# Substitutions in a nanobody against a bacterial DUF2958 domain-containing protein

Target: MELIPTNIEQRLPPLYATEHVKLGDKIVHVKLFTPWTNWTWFVIEYNPETRICWGLVEGHETEWGYFSLDEIEAVEGRGGLRIERDIHFSVSSVRRLVEQGEIRGLV

Starting nanobody (both chains numbered sequentially): QVQLVESGGGLVQSGDSLRLSCTASGRISSFNVMGWYRQAPGKRRELVADIFSRGRTNYADSVKGRFTISRDNTKDTVYLQMNSLKPEDTAVYYCNAKDYSEGENYWGKGTQVTVSS

All structures and binding effects described here are computed predictions, not measurements.

## F52L + S53I + N58I

The starting nanobody is the first working design. In its CDR2, F52 rests against target I52, Y66, F67 and S68, S53 hydrogen-bonds to target E71, and N58 touches target Y66. True or false: F52L + S53I + N58I weakens predicted binding.

Result: True, it is predicted to weaken. The variant has no reliable pose, and the loss cannot be assigned to one substitution.

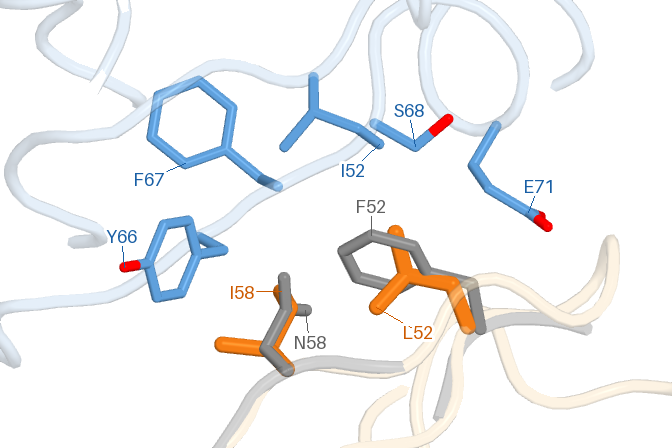
F52L and N58I overlaid on the earlier pose near target I52, Y66 and E71, with old side chains gray, new ones orange and target residues blue. Dashes in these pictures mark polar contacts in a single prediction; the description keeps to bonds found in a majority of the models.

## F52L

Binder F52 lays its ring against target I52, Y66, F67 and S68. Where does F52L alone belong: predicted stronger binder, weaker binder or no change?

Result: Predicted much weaker binder. Its placement is uncertain. With these neighbors, the smaller leucine may be unable to replace the ring's packing.

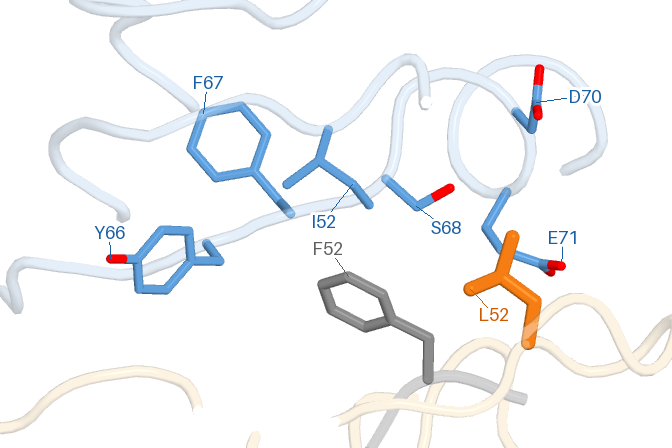
F52L beside target I52, Y66, F67 and S68.

## Y100M

In CDR3, Y100 nestles among target W39, W41, I72 and V75. Assume Y100M is introduced. Is binding predicted to drop?

Result: Yes, it is predicted to drop sharply, and no dependable pose emerges. Methionine is also hydrophobic, so this patch probably needs the shape of a flat aromatic ring.

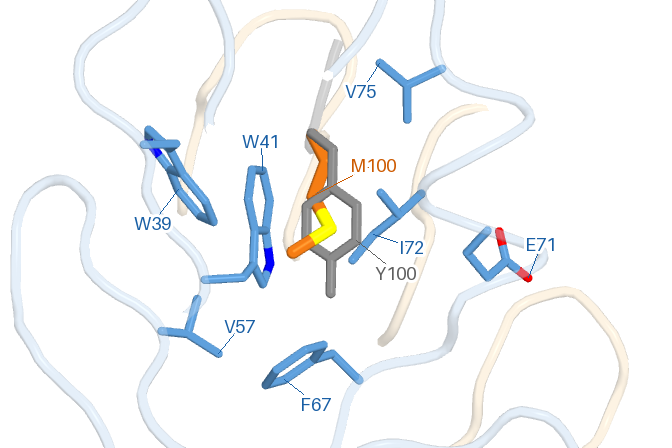
Y100M overlaid on the earlier pose, near target W39, W41, I72 and V75.

## S53I + N58I + N105E

Binder S53 hydrogen-bonds to target E71, and N58 touches target Y66. In CDR3, N105 meets target W39 and hydrogen-bonds to E63. How would predicted binding shift with S53I + N58I + N105E?

Result: It would probably strengthen, and this becomes the working design. Binder I53 only grazes target E71, while I58 lies against target I52 and Y66. Binder E105 contacts target W39 and H60 and hydrogen-bonds to the backbone of H60 and E61.

Binder R45 replaces K98 as the salt-bridge partner of target E63, and binder N32 and F52 lose target E71 and Y66, respectively. Added hydrophobic packing and backbone bonds may outweigh these losses, though no substitution earns individual credit.

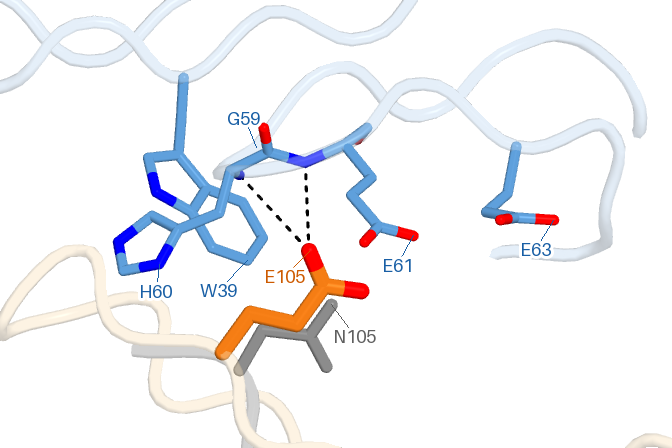
N105E beside target W39, H60, E61 and E63.

## Y100R + E102D + E105Q

In CDR3, Y100 occupies the target's W39/W41 patch, E102 brushes target T37, and E105 bonds to the target backbone at H60 and E61. True or false: Y100R + E102D + E105Q costs predicted binding.

Result: True, the predicted loss is large, and the pose is unresolved. Placing charged arginine in a hydrophobic patch is a plausible cause, but it is not tested alone.

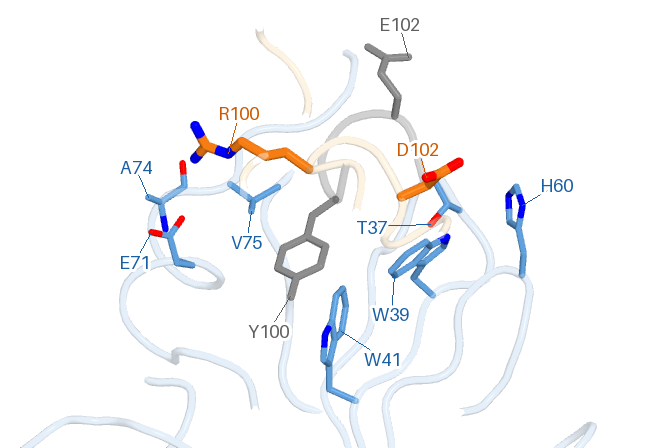
Y100R and E102D overlaid on the earlier pose, near target T37, W39 and W41.

## F52Y + R56M + E104T

Binder F52 now touches target F67, S68 and E71. Its CDR2 neighbor R56 lies against target T50 and I52, while E104 in CDR3 skims target W39 and H60. True or false: F52Y + R56M + E104T makes a weaker predicted binder.

Result: True, it is predicted to be weaker. Binder Y52 hydrogen-bonds to the target's S68 backbone but leaves F67, M56 shifts to S68, and T104 stays peripheral. Binder R54 loses its backbone bond to target E71. New contacts, including binder R54 with target A74 and I58 with target F67, apparently fail to compensate.

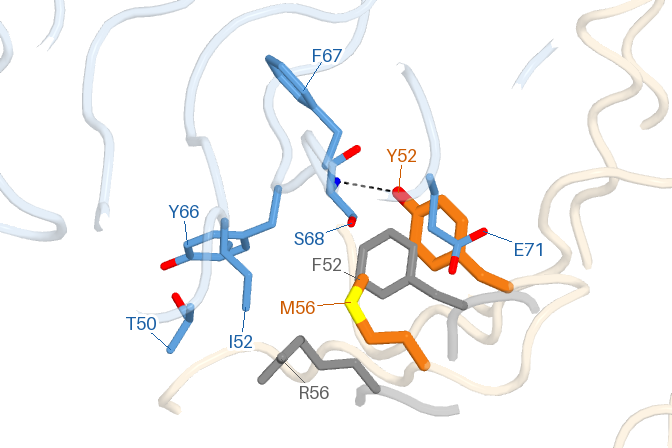
F52Y and R56M beside target T50, I52, S68 and E71.

## S101G + E102K + G103A

In CDR3, S101 hydrogen-bonds with target W36 and E76, E102 grazes target T37, and the G103 backbone bonds to target W39 and H60. Where does S101G + E102K + G103A belong: predicted stronger binder, weaker binder or no change?

Result: Predicted much weaker binder. The hydrogen bonds at binder 101 and 103 disappear, with G101 merely brushing target W36 and T37, and A103 leaning on W39. The binder's K102 backbone bonds to target H60, but E105 loses contact there. The loop probably depends on its original hydrogen-bond network.

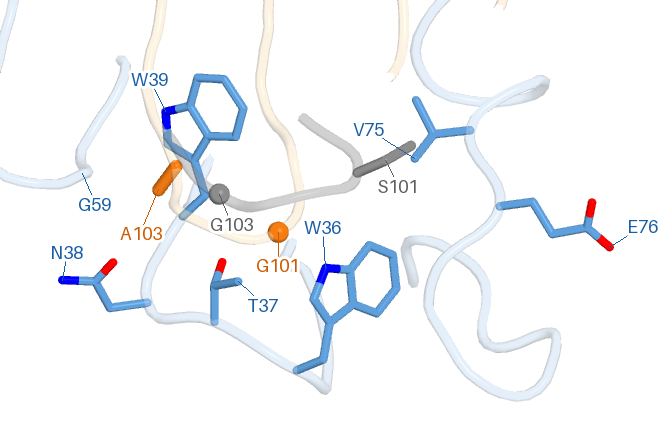
G103A and S101G beside target W36, T37, W39 and E76.

## F52L

With I53, I58 and E105 in the working design, F52 contacts target F67, S68 and E71. Assume F52L is introduced here. Is binding predicted to drop?

Result: Yes, it is predicted to drop steeply. Leucine keeps target S68 and E71 but misses F67, and binder R54 loses both its packing and its backbone bond with E71. In this setting, the ring may help seat CDR2.

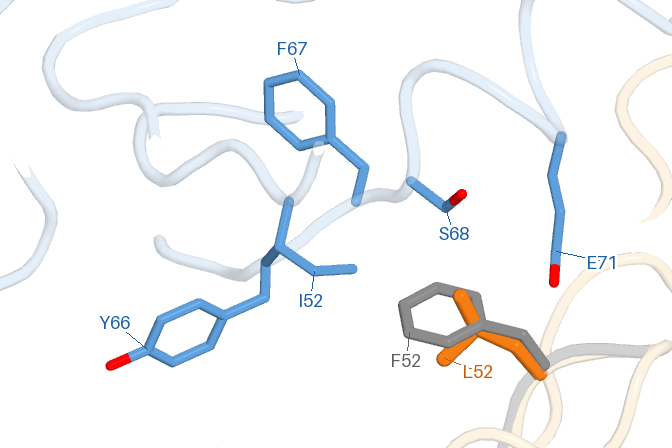
F52L beside target F67, S68 and E71.

## I58W

Binder I58 sits against target I52 and Y66. How would predicted binding shift with I58W?

Result: It would likely weaken greatly. No trustworthy pose is found; tryptophan may be too bulky for the space isoleucine fills.

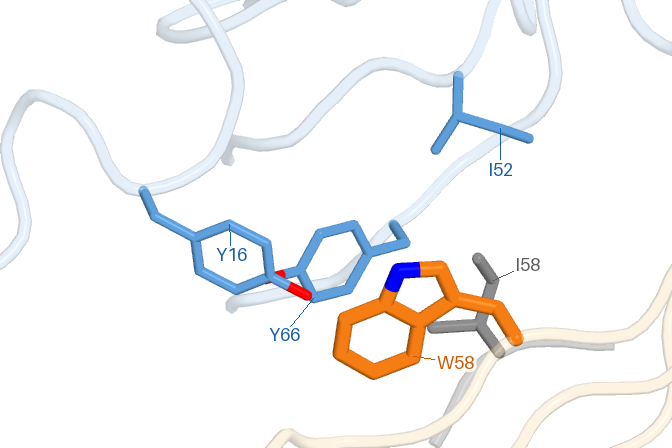
I58W beside target Y16, I52 and Y66.

## R54K + I58Y + G103T

In CDR2, R54 touches target E71 and bonds to it through its backbone, while I58 meets target I52 and Y66. The binder's G103 backbone bonds to target W39 and H60. True or false: R54K + I58Y + G103T sacrifices predicted binding.

Result: True, much of the predicted binding is lost. The docking is uncertain. Lysine preserves the charge, but added bulk at 58 or 103 could crowd the interface.

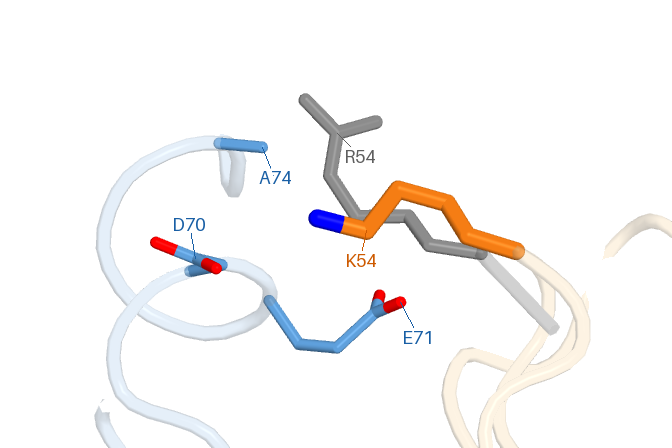
R54K overlaid on the earlier pose, near target D70, E71 and A74.

## Y100W + G103R + E105N

Binder Y100, G103 and E105 all contact target W39, and the latter two also hydrogen-bond with target H60. True or false: Y100W + G103R + E105N makes a weaker predicted binder.

Result: True, it is predicted to be far weaker, with no settled pose. The starting design accommodates N105, so the enlarged residues at 100 and 103 seem likelier causes.

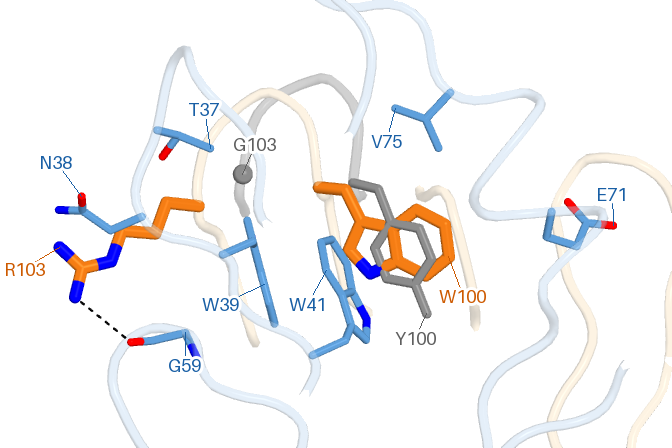
Y100W and G103R beside target T37, W39, W41 and V75.

## E105I

Binder E105 rests against target W39 and H60 and hydrogen-bonds to the H60 and E61 backbone. Where does E105I belong: predicted stronger binder, weaker binder or no change?

Result: Predicted much weaker binder, without a reliable pose. Isoleucine's side chain cannot hydrogen-bond, which suggests that this position needs a polar group despite the nearby tryptophan.

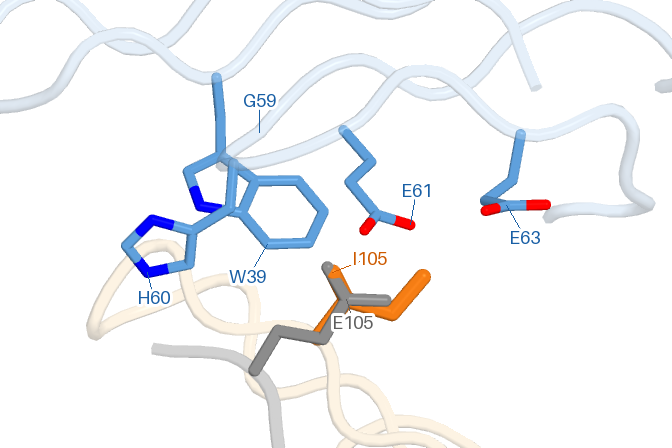
E105I beside target W39, H60 and E61.

## F52W + I53Y + K98W

Binder F52 meets target F67, S68 and E71, and I53 brushes E71. In CDR3, K98 lies along target W39 and V57. Assume F52W + I53Y + K98W is introduced. Is binding predicted to drop?

Result: Yes, it is predicted to drop heavily. The variant cannot be placed with confidence. Three larger aromatic residues may overfill the interface, though their effects are not separated.

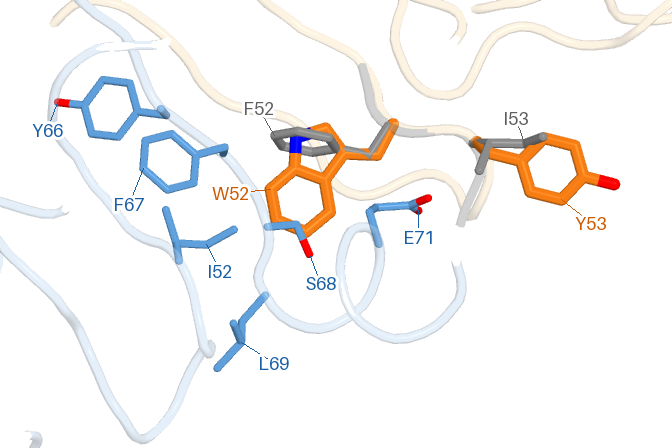
F52W and I53Y overlaid on the earlier pose, near target F67, S68 and E71.

## I58Y

Binder I58 offers a compact hydrophobic surface to target I52 and Y66. How would predicted binding shift with I58Y alone?

Result: It would likely weaken. Tyrosine keeps both partners, but binder R56 loses target T50. Together with I58W, this suggests that large rings fit here less well than isoleucine.

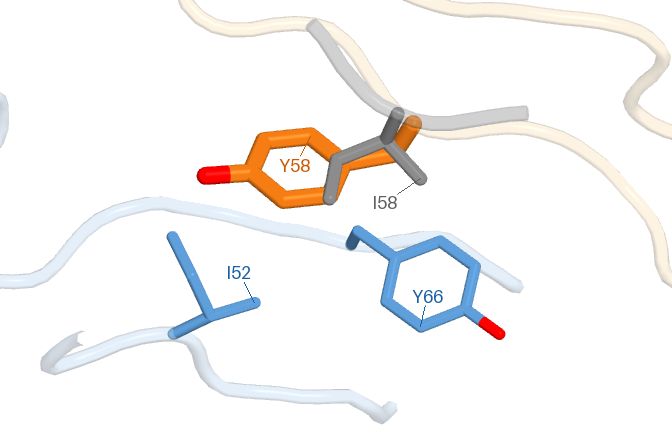
I58Y beside target I52 and Y66.

## F52Q + R54N + S101F

Binder F52 and R54 both touch target E71, with F52 also reaching F67 and S68. Binder S101 hydrogen-bonds with target W36 and E76. True or false: F52Q + R54N + S101F costs predicted binding.

Result: True, the predicted cost is large, and no clear pose emerges. Making 52 polar, removing a positive charge near target E71 and replacing serine's hydroxyl with a ring could each contribute.

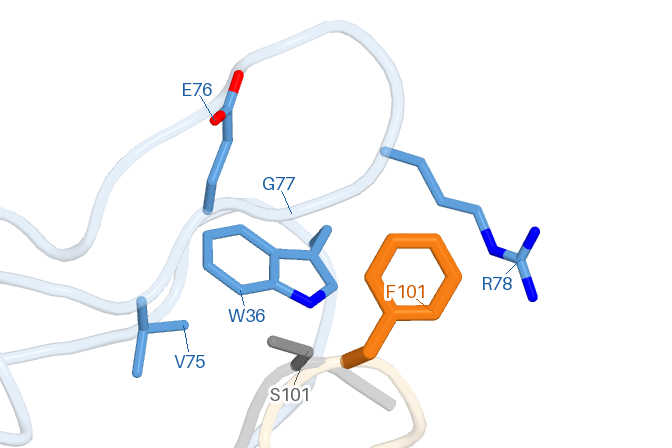
S101F beside target W36, V75 and E76.

## V33A + D50T + E104K

In CDR1, V33 has no lasting target contact. D50 in CDR2 grazes target Y66, and E104 in CDR3 skims target W39 and H60. True or false: V33A + D50T + E104K makes a weaker predicted binder.

Result: False, it is predicted to be stronger and becomes the working design. Binder T50 settles against target Y66, A33 still has no steady contact, and K104 remains peripheral. In the binder's framework, Y37 and R44 gain hydrogen bonds to the backbone of target W64 and V107, respectively, and L47 meets target G65. Binder E105 loses its packing against target H60.

Removing a charge beside target Y66 may let the framework sit closer, but the gain belongs to the whole set.

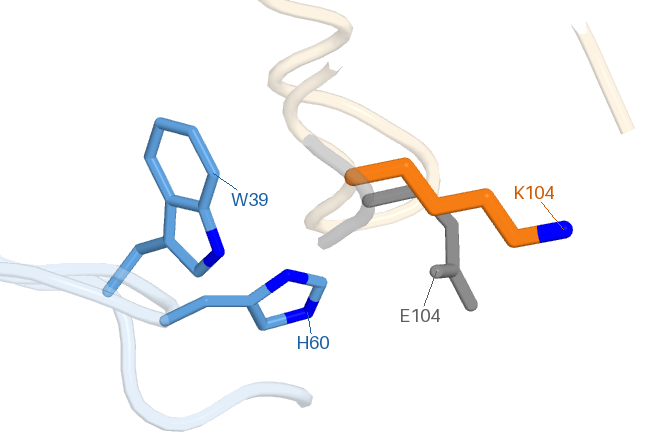
E104K beside target W39 and H60.

## F52L

With A33, T50 and K104 in place, binder F52 touches target I52, Y66, F67, S68 and E71. Where does F52L belong now: predicted stronger binder, weaker binder or no change?

Result: Predicted much stronger binder, and it becomes the working design. Leucine keeps only target S68 and E71. Binder R54 loses its backbone bond to E71, while L47 gains target W64.

These contacts do not readily explain the reversal, since leucine has the same partners as in the previous F52L variant. Perhaps the smaller side chain helps only once the framework is more engaged.

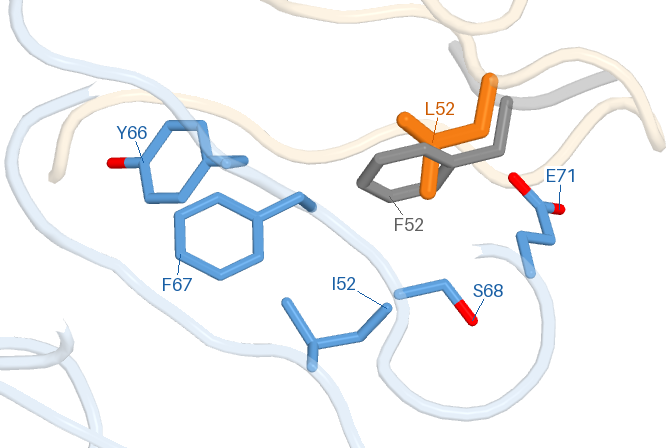
F52L beside target I52, Y66, F67, S68 and E71.

## What the predictions favor against this target

The best design carries V33A + D50T + F52L + S53I + N58I + E104K + N105E. Its modelled interface is confident, and its predicted binding is far stronger than the starting nanobody's.

Final sequence: QVQLVESGGGLVQSGDSLRLSCTASGRISSFNAMGWYRQAPGKRRELVATILIRGRTIYADSVKGRFTISRDNTKDTVYLQMNSLKPEDTAVYYCNAKDYSEGKEYWGKGTQVTVSS

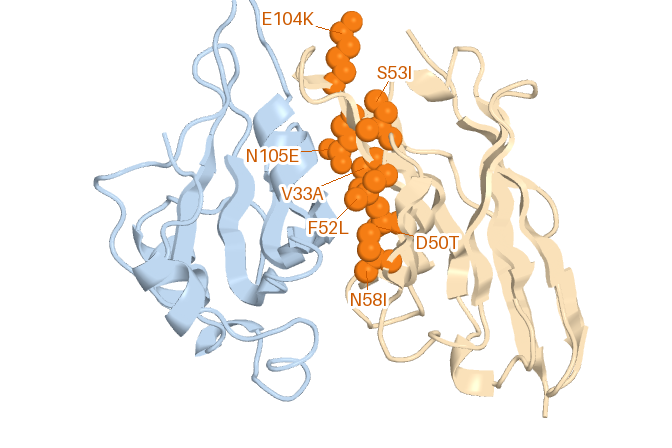
The final complex, with the target pale blue, the binder pale orange and side chains that differ from the start as orange spheres.

In CDR3, the predictions favor tyrosine at 100 against target W39, W41, I72 and V75. They favor keeping small S101 and G103 for their hydrogen bonds, and a polar residue such as glutamate at 105 to meet the target backbone.

In CDR2, they favor moderately sized, uncharged side chains: T50 and I58 against target Y66, and L52 and I53 beside target E71. Leucine at 52 is favored only after V33A + D50T + E104K; without that set, phenylalanine does much better.

The framework also carries the modelled interface. Binder Y37, L47 and W107 contact the target's E61–Y66 stretch, and positively charged R45 pairs with target E61 and E63.

The predictions argue against methionine at 100, isoleucine at 105 and large aromatics at 58. Sets of substitutions that replace S101 or G103 also fare poorly, although neither position is tested alone.